Minibinder design against an IclR family regulator

A phenylalanine on a β-strand stands at the heart of this site, with several arginines around it. The target is an IclR family transcriptional regulator from Pseudomonadota, and the binder was a 69-residue minibinder. All structures and changes in binding described here were predicted, and none was measured.

Target sequence: MATTEQAETEGRGSGVRAYSAPALEKGFDILELLAEEPGGLTISEIAARLGRSISEVFRVIIVMERRLWLRKDPGSDRYSVTYRALDVAFRATPAQTLSQAAAPVMFDLAASINQSCHLVIRAQDRGIVVHRQESPAAVGFAIRLGTAVDLAASCSGHVLLAFTPEDRQRQILIGLLGVGPALRSALQRLKIVRAQGFEMQPSARTNGVTDLSYPVFGFDGQVAAAMTIPFLAMIDGSQLTDLDQTRETLRNAAARLSAELGAPADVNGAA

Starting binder: GKMHRYRVLAHLVPADPSETAPPHDLILHVEVPEDEVDRAPEILRAEAEREAAELNHRVKGNPAIERLD

In the starting model, the binder's second strand paired with the target backbone on either side of that phenylalanine, Phe141, while binder Leu12, His24 and Leu55 gathered against it. Binder Asp25, Arg7 and Glu19 formed salt bridges with target Arg132, Glu134 and Arg205, respectively. Each trial was compared with the baseline, the best design up to that point.

Trial 1 made P23Q+L55I+N62E, and the target was predicted to be held far more weakly. Binder Pro23 had rested on target Arg144 and Thr147, helix residue Leu55 on target Phe141 and Thr206, and Asn62 had bonded through its backbone to target Gly39. The variant could not be placed reliably, so no single edit could be blamed.

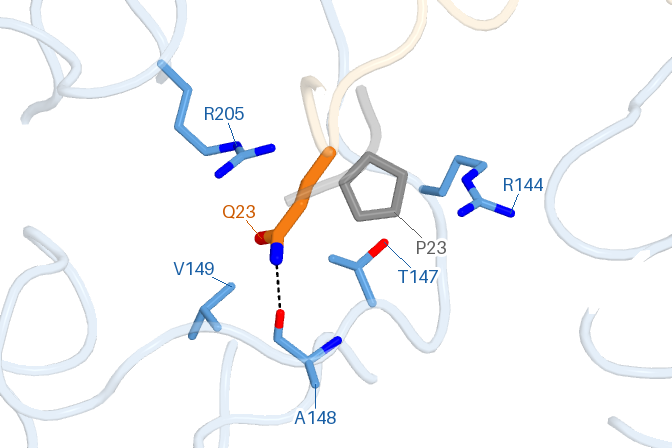
P23Q near target Arg144 and Thr147, with the old side chain gray, the new one orange and target residues blue. Only one of the repeated predictions is pictured each time, with dashes for its possible hydrogen bonds; a bond that most other predictions lack is treated as absent in the text.

In trial 2, our model estimated that D25H+I27V+E54Q greatly diminished binding. On the pairing strand, Asp25 had met the charge of target Arg132 and Ile27 had lain against target Glu134, while Glu54 in the helix only grazed target Asn207. No dependable complex emerged, though losing the acid at position 25 was a plausible cause.

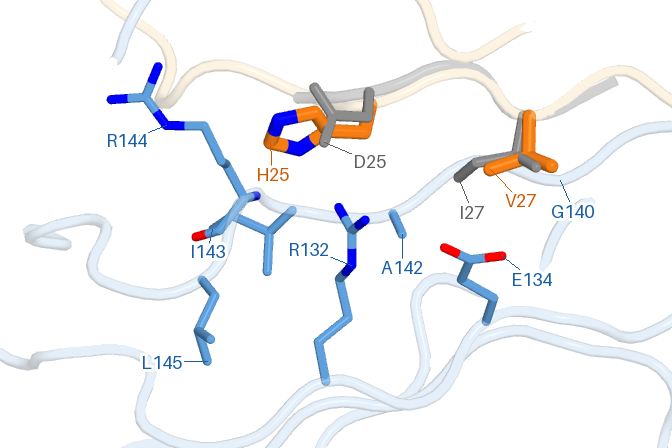
D25H+I27V laid onto the earlier pose, with target Arg132 and Glu134.

The L55I+H57E+A64P variant of trial 3, modelled with the target, seemed a far weaker binder. Binder His57 had touched target Thr206, and Ala64 target Pro38, but the new arrangement was uncertain. Isoleucine suits a helix less well than leucine, and proline can disrupt a strand, so either might have contributed.

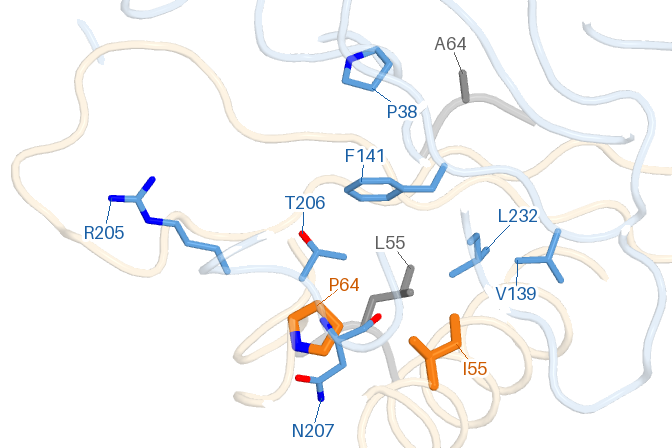
L55I+A64P laid onto the earlier pose, with target Pro38, Phe141 and Thr206.

With A21D+P23L+H24Y in trial 4, the target was expected to be held more tightly. Binder Tyr24 kept the histidine's contacts with target Phe141, Ala142 and Ile143. In the preceding loop, Leu23 retained the backbone hydrogen bond to target Arg144, and Asp21 found no lasting partner. The larger ring may have filled the hydrophobic patch better, although its effect was not isolated. All three edits entered the baseline.

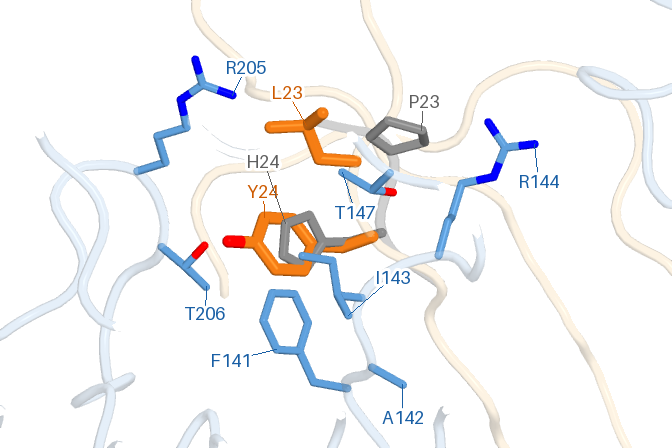
H24Y+P23L beside target Phe141, Ile143 and Arg144.

Our model estimated that K60E, in trial 5, boosted binding. This binder loop position went from brushing target Glu36 to brushing target Arg144, and the first strand lost its packing against target Glu36 and Pro38. Binder Leu12 gained a backbone hydrogen bond to target Arg144, and Leu23 settled against it. Negative charge near that arginine probably helped, and the edit was kept.

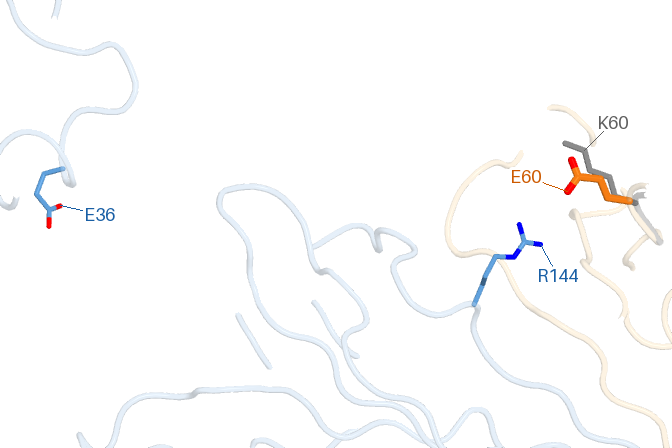
K60E with target Glu36 and Arg144.

Modelled in complex, the L12E variant of trial 6 appeared to bind far more weakly. This first-strand position kept its backbone bond to target Arg144 but lost contact with target Phe141, and binder Glu19 lost its salt bridge. A carboxylate is costly to strip of water, which likely made it a poor neighbour for the aromatic ring.

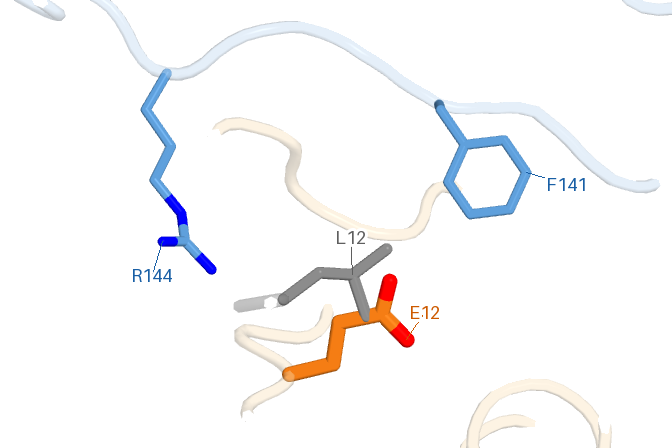
L12E with target Phe141 and Arg144.

Trial 7 made L12Y+Y24F+D25I, and the predicted hold on the target was much weaker. Binder Leu12 and Tyr24 had both flanked target Phe141, and Asp25 by now bridged target Arg132 and Arg144. The variant had no trustworthy placement. Isoleucine could not have supplied those salt bridges, but the changed rings may also have mattered.

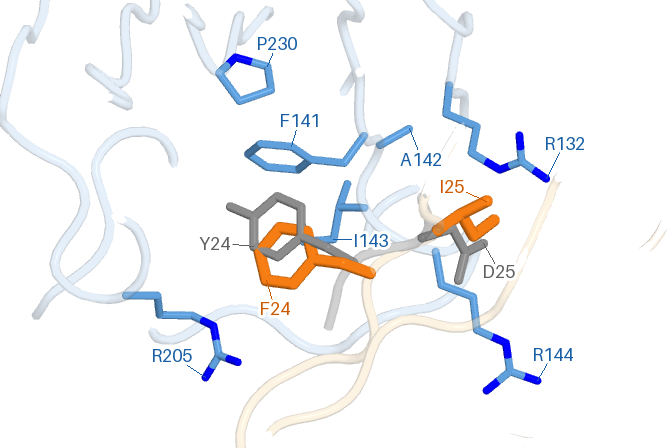
Y24F+D25I among target Arg132, Phe141 and Arg144.

For trial 8, our model estimated that L9W+D25Y+I27Y sharply reduced binding. Binder Leu9 had only skimmed target Arg132, whereas Asp25 and Ile27 belonged to the paired strand. The new contacts could not be resolved. Bulky aromatics may have crowded this charged surface, besides removing the acid.

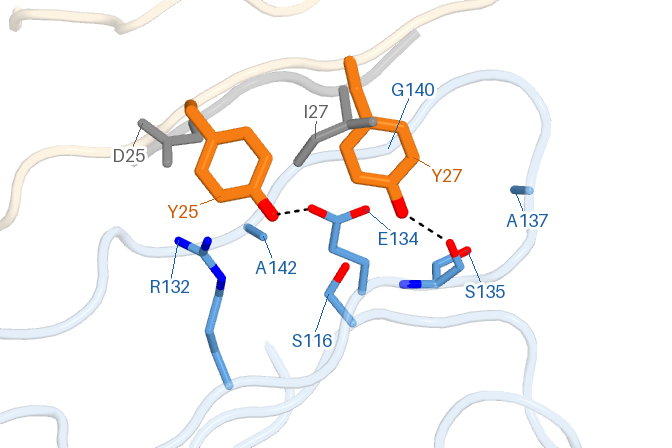
D25Y+I27Y near target Arg132, Glu134 and Gly140.

The H11P variant of trial 9, modelled with the target, seemed about the same as a binder. Histidine on the first strand had leaned on target Arg144, which proline scarcely reached. A new salt bridge from binder Asp21 to target Arg126 may have offset that loss. The baseline kept His11.

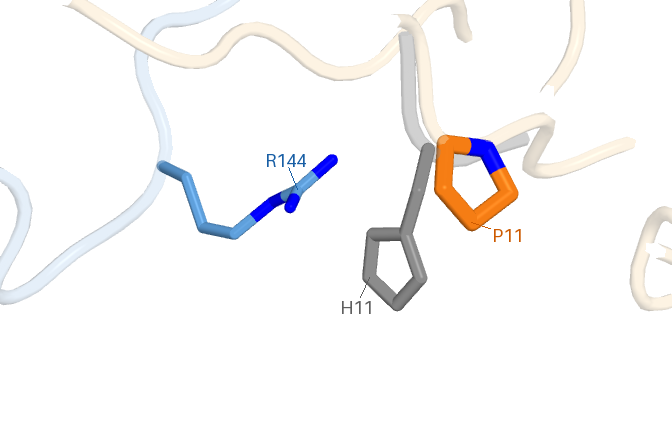
H11P beside target Arg144.

With E19D+D25E+N56D in trial 10, the target was predicted to be held more weakly. Binder Asp19 preserved the salt bridge to target Arg205. The longer Glu25 still bridged target Arg132 but no longer Arg144, and binder Asp56 lost the asparagine's hydrogen bond to the backbone of target Arg205. Either loss could account for the decline.

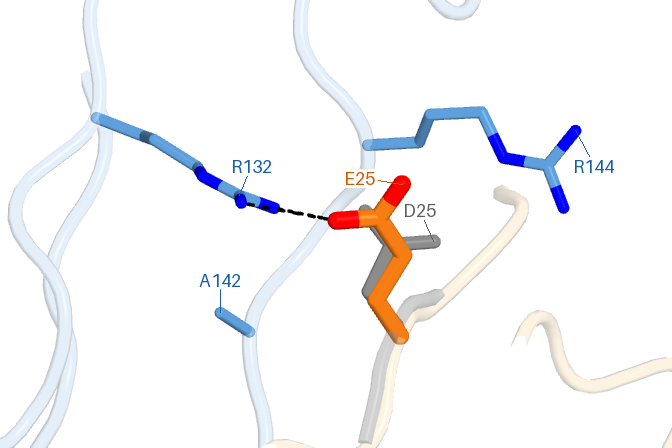
D25E with target Arg132, Ala142 and Arg144.

Our model estimated that Y24L+D25Q+E54H, in trial 11, greatly diminished binding. The edits removed the binder's ring beside target Phe141 and its charge beside target Arg132 and Arg144, while Glu54 had bonded to target Asn207 through its backbone. Without a credible complex, the effects could not be separated.

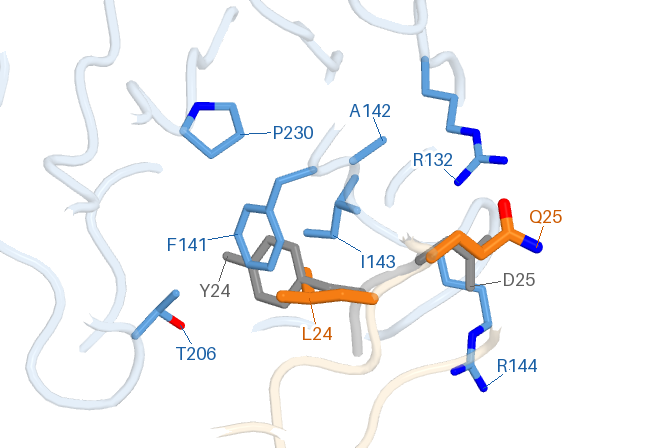
D25Q+Y24L laid onto the earlier pose, with target Arg132, Phe141 and Arg144.

The H11Q+D21Q+D25Q variant of trial 12 looked a far weaker binder in the model. Binder Gln11 hydrogen bonded to target Arg144, and Gln21 had no stable partner. Gln25 kept the strand pairing but traded the aspartate's salt bridges for a hydrogen bond to target Arg132. This suggested that neutral amides were poor substitutes for acids on this basic surface.

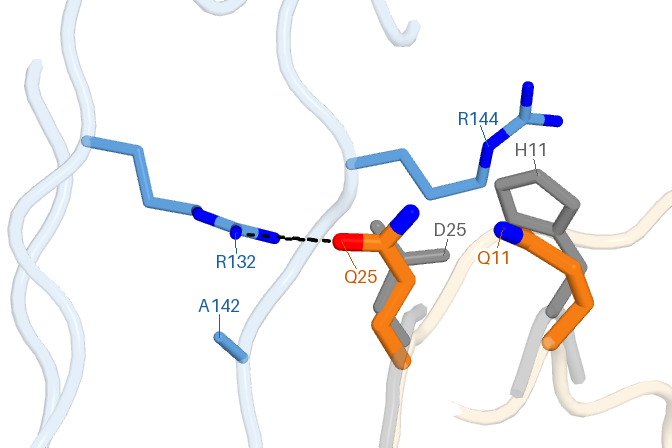
D25Q+H11Q near target Arg132 and Arg144.

Trial 13 made I27R, and the target was expected to be held far more weakly. The binder's isoleucine had lain against target Glu134. Arginine formed a salt bridge with it and hydrogen bonds to the nearby target backbone. However, binder Arg7 lost its own bridge to that glutamate, and the helix lost contacts with target Val139 and Asn207. The new polar contacts apparently came at the expense of existing ones.

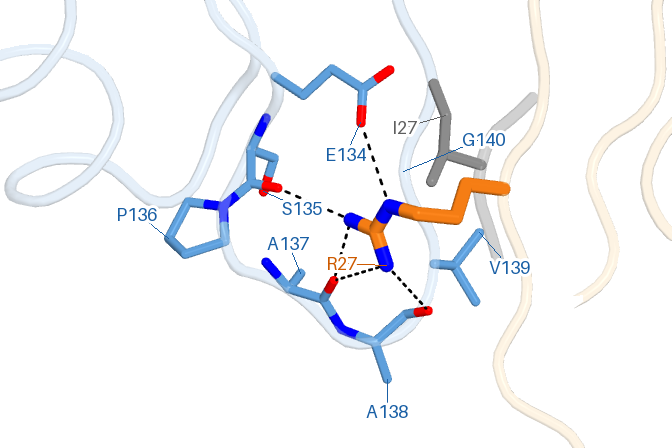
I27R with target Glu134, Ser135, Ala137 and Ala138.

In trial 14, our model estimated that P22E+E51N+N56S boosted binding. Binder loop position 22 moved from target Ile143 to Val149, and binder Pro14, Asp16 and Asp21 took over from Glu19 around target Arg205. Asn51 and Ser56 made fainter contacts than the binder residues they replaced. The rearranged loop was thus a plausible source of the gain, though no edit was tested alone. All three were carried forward.

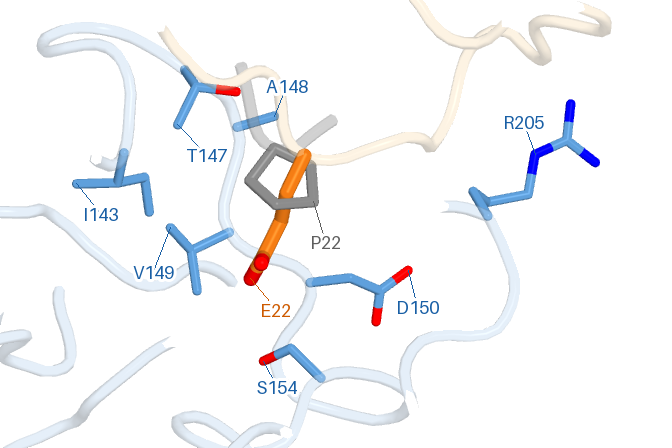
P22E near target Ile143, Val149 and Arg205.

Modelled with the target, the L12M+L26A+L55F variant of trial 15 seemed a much weaker binder. Binder Leu12 and Leu55 had both pressed on target Phe141, while Leu26 lay at the fringe of target Val139 and Gly140. No reliable arrangement was found, perhaps because the hydrophobic cluster was sensitive to side-chain shape.

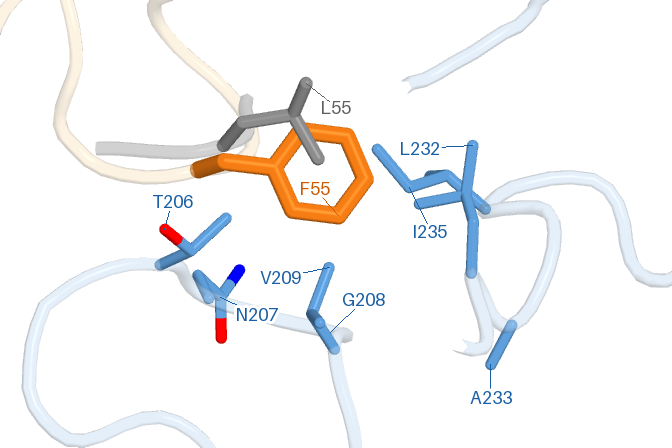
L55F laid onto the earlier pose, with target Thr206, Asn207 and Leu232.

Trial 16 restored starting residues with E22P+L23P+E60K, and the predicted hold on the target was far weaker. Binder Pro22 lost the contact with target Val149, although Pro23 gained packing. Glu60 had by now formed a salt bridge with target Arg144, whereas Lys60 turned to target Glu36. Binder Pro14 and Asp16 also let go of target Arg205. The result agreed with the earlier gains, without showing which reversal cost most.

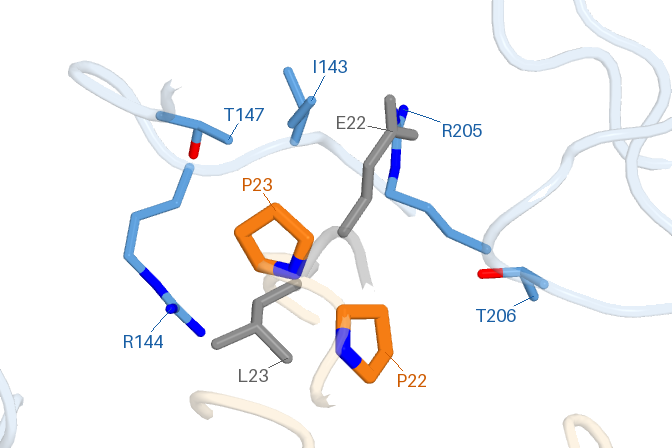
L23P+E22P with the old binder laid onto the new pose, near target Ile143, Arg144 and Arg205.

Our model estimated that E54N, in trial 17, left binding about unchanged. This binder helix position kept its backbone bond to target Asn207 and lost its packing against target Ile235, which therefore seemed to contribute little. The edit was not kept.

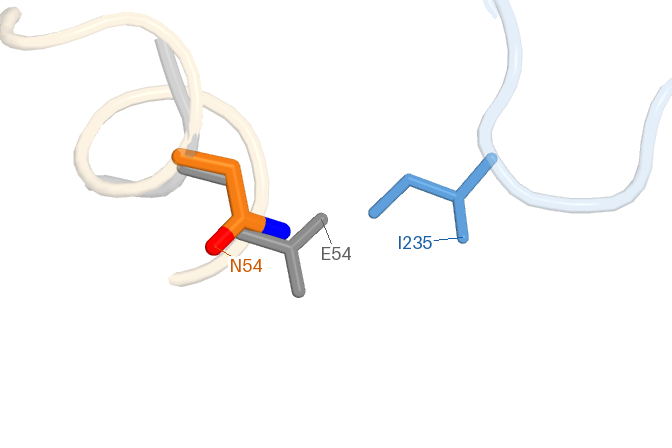
E54N beside target Ile235.

The best design was the one from trial 14, carrying A21D+P22E+P23L+H24Y+E51N+N56S+K60E. It was predicted to bind far better than the start, and its interface was modelled with confidence.

Final binder: GKMHRYRVLAHLVPADPSETDELYDLILHVEVPEDEVDRAPEILRAEAERNAAELSHRVEGNPAIERLD

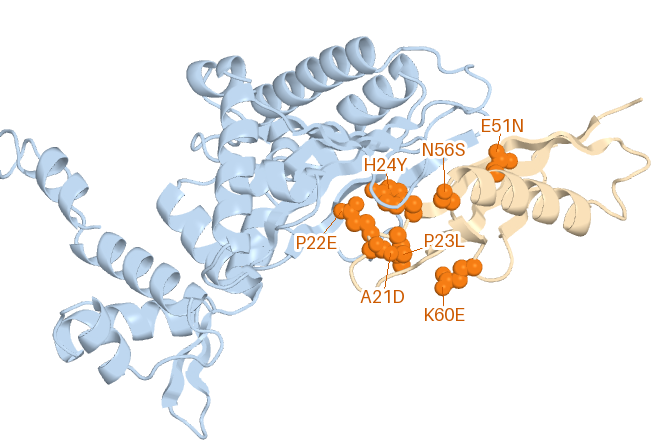
The final complex, with the target pale blue, the binder pale orange and side chains that differ from the start as orange spheres.

Overall, the predictions favored a binder whose residues 23 to 29 paired with the target backbone from Ala138 to Arg144. Around target Phe141 they favored leucines at binder positions 12 and 55 and an aromatic ring at 24, tyrosine in the best design. The target's arginines were best met by acids: binder Asp25 at Arg132 and Arg144, binder Glu60 at Arg144, and an acidic binder loop around Arg205. Beside target Glu134, the preferred arrangement was binder Ile27 for packing and Arg7 for the salt bridge.

The clearest things to avoid in the binder were glutamate at 12 and arginine at 27, each predicted to be very damaging alone, and lysine at 60 was less favorable than glutamate. Every variant that replaced binder Asp25 or Leu55 also fared worse, though always alongside other edits. Binder positions 11 and 54 appeared more forgiving, accepting proline and asparagine, respectively, with little predicted change.